User: How can a small helical binder grip a site where hydrophobic loop residues lie beside charged helices? The target is HmuV, a hemin import ATP-binding protein from Alphaproteobacteria.

Target: MLHRTIENGTALAPDLVVEQVSVSAGKTRIVQDLSFHAKAGEVLAIIGPSGSGKTTLMKAMTGELPYSGGITLAGLEVGGLSPEVLAAMRGVLPQASQISFPLNVAEVVGLGLTSSRRERTFRARRIAEALAKVGLSGFEGRSYQELSGGEQQRVQLARVLCQVWDPLPQEGLPHWLFLDEPVSSLDIKHQVQIMQLAADYAKRGGGVVAVMHDLNLTAAFADQVLVMQGGRRLAFGARDEVMQAELLSKAYDFPLEILTRPGGRRPVIVPMDNG

Starting minibinder: SRPARMREAALAKANEVHEETGFSKEFLQSVYDEFVRLLNQYDAEGDDAKVDELFRAFMELMEMQRN

A model of the two together, with the target as the first chain:
């Protein structure tokens, strides 16, 4: 049994744990002594101003960059795992992903079926299912290079979903999605659709970590929030505890206000209006 | 020849990806076959820039598959 419910007060940790992590680029320390944890079953959003180290931190957590300190995913130190093992545990949607080779959409999405020796009909069905999840049903035969940037991003997410299709496999540990600005090139309809997909992945027992720029999408979809500033943790905790006007205004060096809505609905963050 | 060395390197990389990841040999073969078709076309046209771009794109795709 690779994973079990806590029965004796201890179970395998299905979590992401980051302990005293630093990441450098040459002599410059981009991420500095940062600690937090994320739970499978929840959406963690990482927010903060440009240059705060969010993408660099994500690259360390996914195994792309070396780091000092400790990063464990489901109890395994990320820095010690092979690419093959990491690919079986998590999918990564990077901030920018370019495919220059002339592939159609089905071929790009099919790259996510990395260990599949399955029949052609299974692959075709899974590709279609993934495209439907991202709102691109029927795109299979189109040239990937001829798509808009927003369509390309959604195809890339479909590819990643194919890699870690089941958020909580019956005989395994939760799978994880690491999403670096997954909605920045999309219109509002698709932004909400993609964030709902991520939230549903978490509700089905998977883990989700997303670098986000949009504070309102963060407020709408995140369970936990890490606020980064200057390569360090400014705040970390439950979304409602972290997303406060004073804290966010300080983090972004800009006056923000939070508008509450009746019925316990999640708040709206806007620039402060002097009128 | 340079195109022949490119074909050889591309095939070796595709086999390496299959061996390391278990990714479908049939799918990798189809991508490699398309690479060879385009390589031969651009080489016959004398377009060395397109040949170089095609090879780079193929190798980048294979490296992406490892992640």
């Amino acid at each position: 049994m690779l994973h079990r419910t806590i029965e004796n007060g201890t179970a395998l940790a299905p979590d992401l744990v980051v302990e005293q992590v630093s990441v450098s680029a040459g002599k410059t320390r981009i991420v500095q002594d940062l600690s937090f944890h994320a739970k499978a079953g929840e959406v963690l959003a990482i927010i903060g101003p440009s240059g705060s180290g969010k993408t660099t931190l994500m690259k360390a957590m996914t195994g792309e960059l070396p780091y000092s300190g400790g990063i464990t995913l489901a109890g395994l130190e990320v820095g010690g795992l092979s690419p093959e093992v990491l690919a079986a545990m998590r999918g990564v949607l990077p901030q920018a992903s370019q495919i220059s080779f002339p592939l159609n959409v089905a071929e790009v999405v099919g790259l996510g079926l990395t260990s599949s020796r399955r029949e052609r009909t299974f692959r075709a069905r899974r590709i279609a299912e993934a495209l439907a999840k991202v709102g691109l049903s029927g795109f299979e035969g189109r040239s990937y290079q001829e798509l808009s940037g927003g369509e390309q991003q959604r195809v890339q997410l479909a590819r990643v979903l194919c890699q870690v299709w089941d958020p909580l496999p019956q005989e395994g540990l939760p799978h994880w999605l690491f999403l670096d600005e997954p909605v920045s090139s999309l219109d509002i309809k698709h932004q909400v659709q993609i964030m709902q997909l991520a939230a549903d992945y978490a509700k089905r027992g998977g883990g989700v970590v997303a670098v986000m720029h949009d504070l309102n999408l963060t407020a709408a979809f995140a369970d936990q929030v890490l606020v980064m500033q200057g390569g360090r943790r400014l705040a970390f905790g439950a979304r409602d505890e972290v997303m406060q006007a004073e804290l966010l205004s300080k983090a972004y060096d800009f006056p923000l206000e939070i508008l509450t809505r009746p019925g316990g609905r999640r708040p709206v963050i806007v620039p402060m209006d002097n009128g | 020849s340079r195109p022949a060395r490119m074909r050889e390197a591309a095939l070796a990389k595709a086999n390496e990806v299959h061996e390391e990841t278990g990714f479908s040999k049939e799918f990798l073969q189809s991508v490699y076959d398309e690479f060879v078709r385009l390589l031969n076309q651009y080489d016959a046209e004398g377009d060395d820039a397109k040949v170089d771009e095609l090879f780079r794109a193929f190798m980048e795709l294979m490296e992406m598959q490892r992640n």

Reply: It must cover nonpolar surface without stranding polar groups. All structures and binding effects here come from computation, with nothing measured. Each mutant builds on the best design so far, the parent.

User: What about G22→L + F35→E? Binder loop residue G22 grazes target T114 and S115; F35, in helix 2, rests on target F101.

Reply: It is a predicted loss, with no reliable pose. A charge beside F101 may be costly, though either mutation could be responsible.

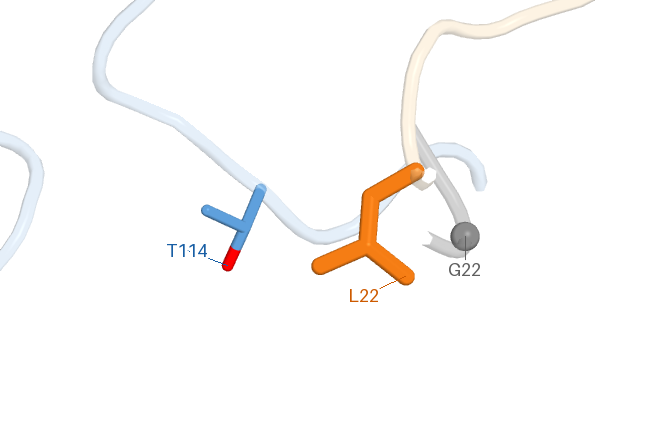
G22→L near target T114, with old side chains gray, new ones orange and target residues blue. Here and below, any dashes link polar atoms that lie close in one sampled model; only those that persist from model to model count as bonds in the text.

User: And F58→M + E60→Q, in helix 3? F58 meets target F101, while E60 skims target S100.

Reply: This is computed to be strongly unfavorable, and the binder's placement becomes uncertain. Lost aromatic packing is plausible, but the mutations aren't separated.

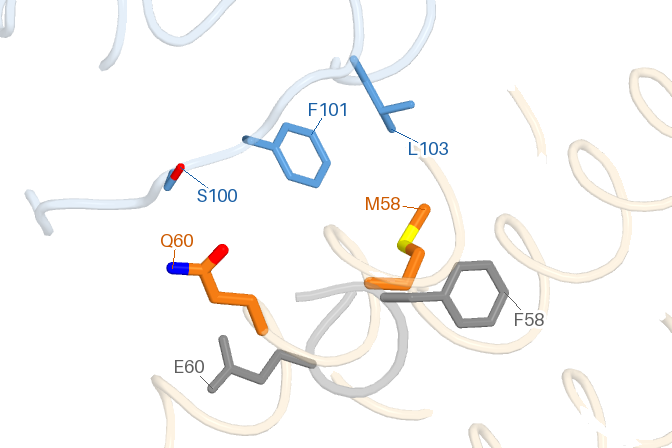
F58→M + E60→Q beside target S100, F101 and L103.

User: What does E34→K do? E34, in helix 2, lies against target F101.

Reply: It is expected to enhance affinity greatly, and this mutant becomes the parent. K34 hydrogen-bonds to the target's P102 backbone and forms a salt bridge with E107, probably replacing repulsion with attraction. Binder F27 also moves from target E107 and L111 to L113 and I127.

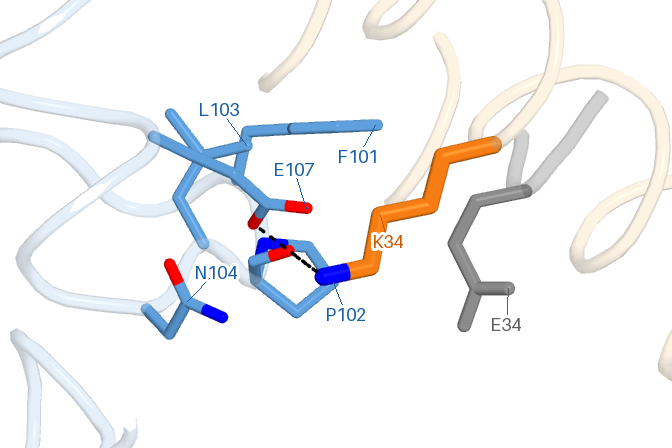
E34→K with target F101, P102 and E107.

User: Then K34→D + F58→S, changing that lysine and the ring against target F101?

Reply: A large predicted loss follows, without a dependable pose. Aspartate could repel target E107, and serine offers little nonpolar surface.

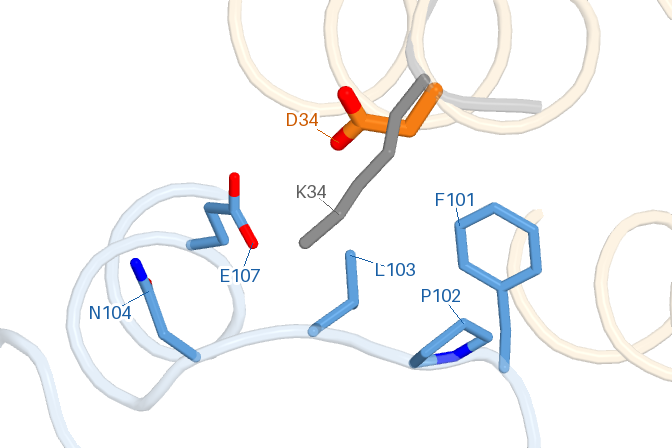
K34→D overlaid on the parent's pose, near target P102 and E107.

User: How about E20→P + F58→R? E20, in helix 1, shares a backbone hydrogen bond with target E84; F58 touches target F101.

Reply: The pair is expected to reduce affinity sharply. The pose shifts and P20 only brushes E84, although R58 still contacts F101. Proline may distort the helix, and arginine may bring charge into a nonpolar patch.

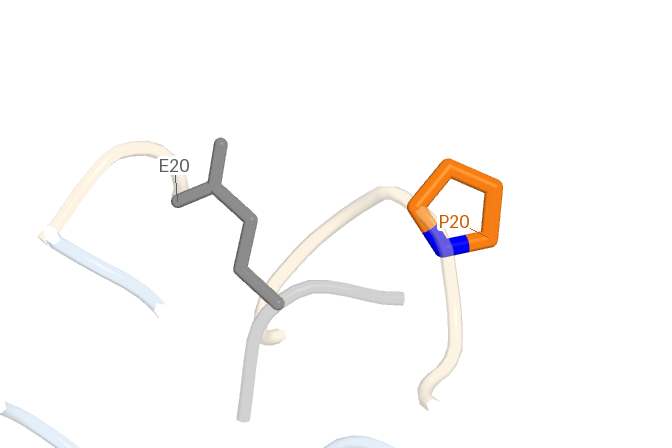
E20→P, with the parent overlaid on the new pose.

User: And L54→E + A57→I, in helix 3? L54 covers target F101 and P102; A57 meets target S100 and F101.

Reply: That is computed to be unfavorable. I57 keeps both contacts, but E54 loses P102, and binder L61 leaves target L103. Either a partly buried carboxylate or crowding by isoleucine could explain it.

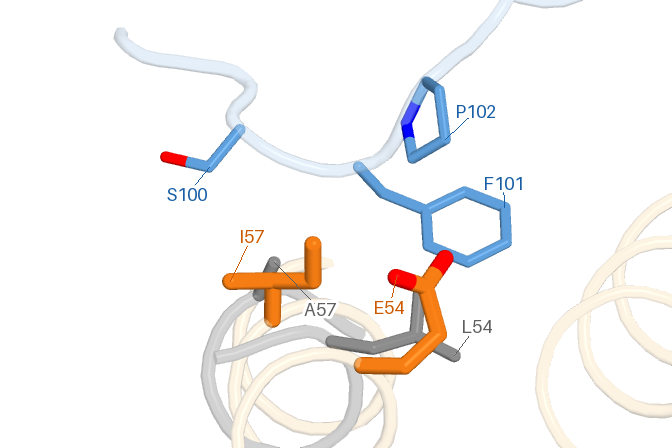
L54→E + A57→I beside target S100, F101 and P102.

User: What happens with F23→Q? This loop residue sits against target A87, G112, T114 and Q163.

Reply: Predicted affinity is essentially unchanged, so the parent stays. Q23 hydrogen-bonds to the target backbone at L111 and T114, while binder S24 loses its bond to target L113. The new interactions may simply offset the old.

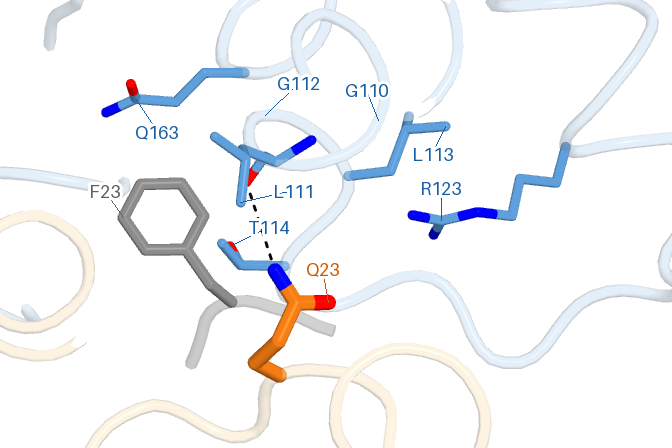
F23→Q among target L111, T114 and Q163.

User: And F23→Q + R66→L? F23 has those same neighbors; R66, in helix 3, hardly reaches target P83.

Reply: Together they give a predicted gain, and both are carried forward. Q23 now hydrogen-bonds to the target's L113 backbone and R123. Binder F27 returns to target E107 and L111, while binder E20 and S24 lose their backbone bonds to the target. Since F23→Q alone is neutral, R66→L appears to matter here, yet L66 only grazes P83, so its contacts don't explain why.

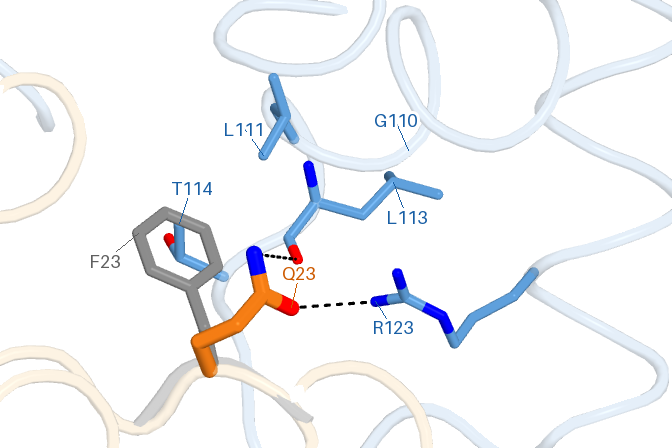
F23→Q near target L113 and R123, with the previous parent overlaid on the new pose.

User: What about K34→G? In this parent, K34 touches target F101 and bonds with P102 and E107.

Reply: The predicted loss is large. G34 retains only a faint F101 contact. This single mutation shows the lysine's value, probably through its packing and polar bonds, though glycine may also loosen the helix.

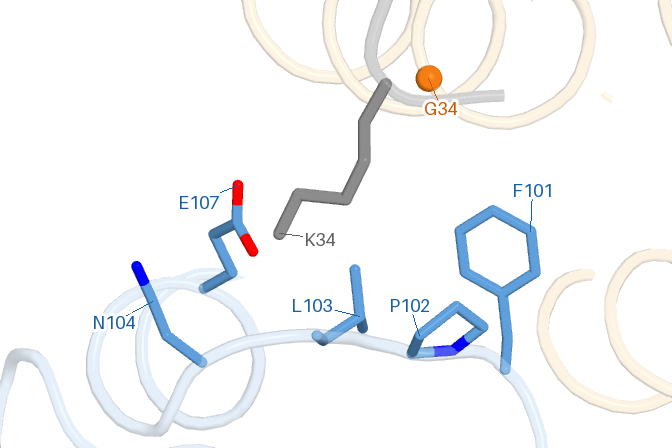
K34→G beside target F101, P102 and E107.

User: And Q23→T + S24→K, in the loop? Q23 bonds with target L113 and R123; S24 leans on R123.

Reply: They are expected to reduce affinity. K24 hydrogen-bonds to the target's R118 backbone, but T23 merely brushes target T114, and binder L61 loses target L111. Threonine may be too short to replace glutamine, and lysine may sit poorly among the target's arginines.

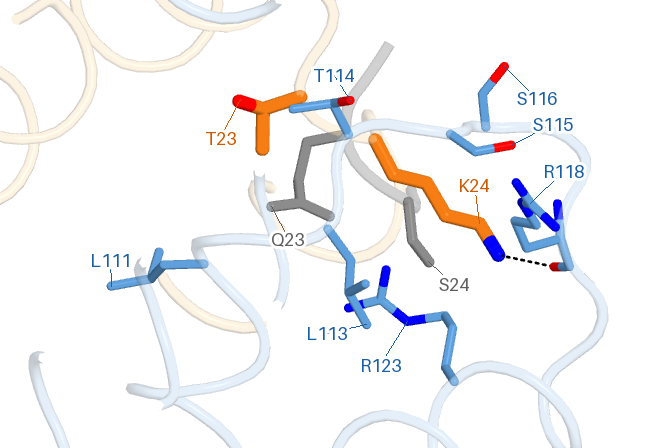
Q23→T + S24→K near target L113, T114, R118 and R123.

User: How does Q23→R + K34→M fare? Q23 engages target L113 and R123, and K34 engages target F101, P102 and E107.

Reply: It is computed to be highly unfavorable. R23 bonds to the target's L111 backbone instead. M34 lies against target F101 and L103 but makes neither of lysine's polar bonds. Packing alone seems insufficient there, although R23 may share the blame.

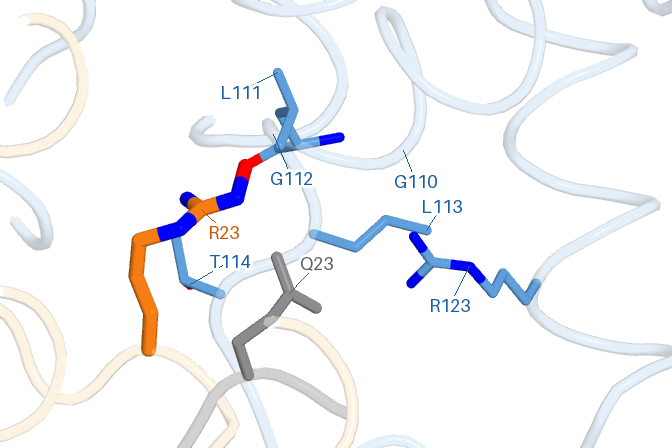
Q23→R near target L111, L113 and R123.

User: What of E26→D + V31→E, in helix 2? E26 forms a salt bridge with target R120; V31 nestles against target F101 and L103.

Reply: This brings a large predicted loss. D26 has no stable contact, and E31 scarcely reaches valine's partners. Aspartate may fall short of R120, while glutamate probably suits the hydrophobic patch poorly.

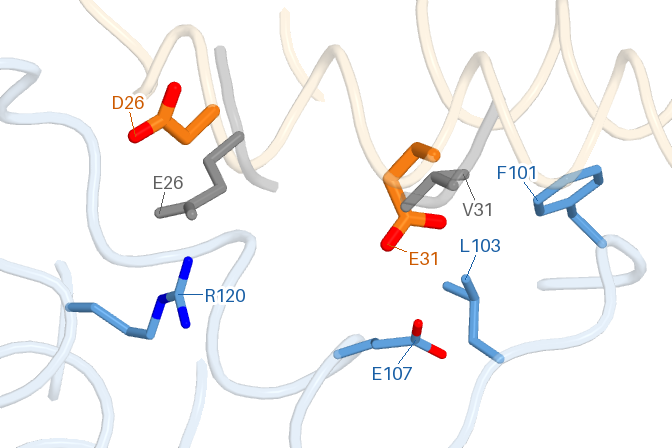
E26→D + V31→E with target F101, L103 and R120.

User: And L54→M + Q65→Y? In helix 3, L54 currently contacts target F101, and Q65 target L111.

Reply: The mutant is expected to reduce affinity. Both contacts persist and M54 adds target P102, so the contacts leave this result unexplained.

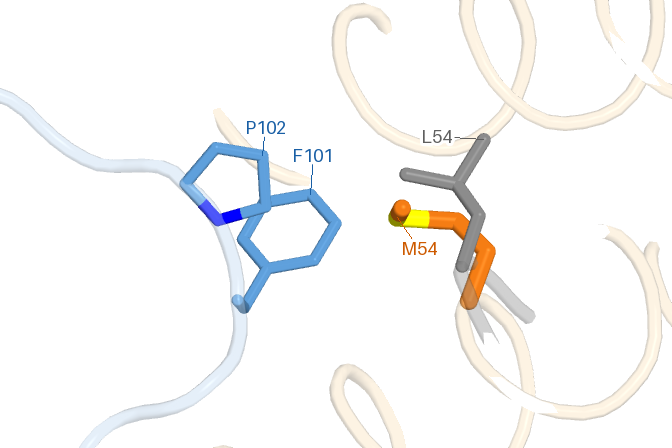
L54→M beside target F101 and P102.

User: What about P3→V + A49→E, in helices 1 and 3? Neither residue consistently touches the target.

Reply: The computed effect is about neutral, and the parent stays. The replacements make no lasting contact either, which probably explains it.

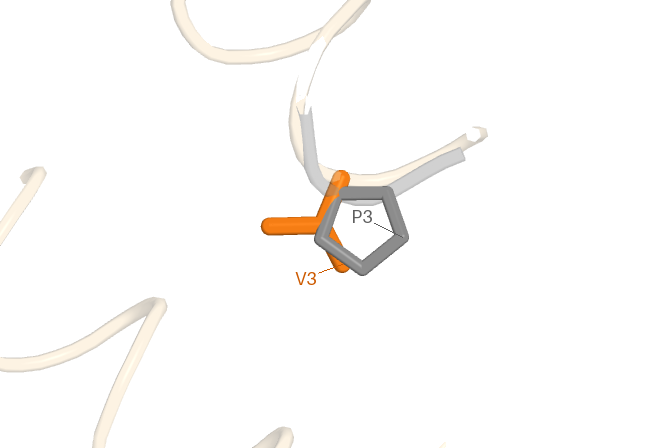
P3→V, with no target residue close enough to draw.

User: Which design is best overall?

Reply: The one carrying F23→Q + E34→K + R66→L, a large predicted gain over the start, with a confidently modelled interface.

Sequence: SRPARMREAALAKANEVHEETGQSKEFLQSVYDKFVRLLNQYDAEGDDAKVDELFRAFMELMEMQLN

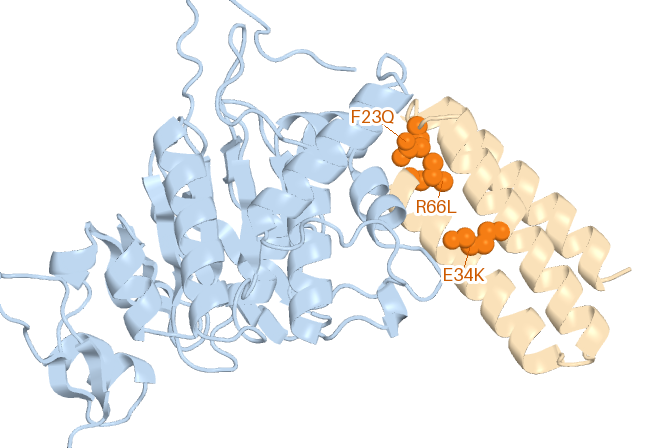
The final complex, with the target pale blue, the binder pale orange and the mutated side chains as orange spheres.

User: So what does this target want from a binder?

Reply: The predictions favor a nonpolar face around target F101, P102 and L103, built from binder V31, F35, L38, L54, A57, F58 and L61. Beside it, binder F27 and Q65 cover target L111, and M64 meets target I99.

At the rim, they favor polar side chains with enough reach. The clearest case is binder K34, which joins the target's P102 backbone and E107. Binder E26 pairs with target R120, and Q23, favored in combination with L66, bonds to target L113 and R123.

They argue against removing K34 and, on evidence from paired mutations only, against putting charge into the nonpolar face, replacing F58, or shortening Q23 or E26.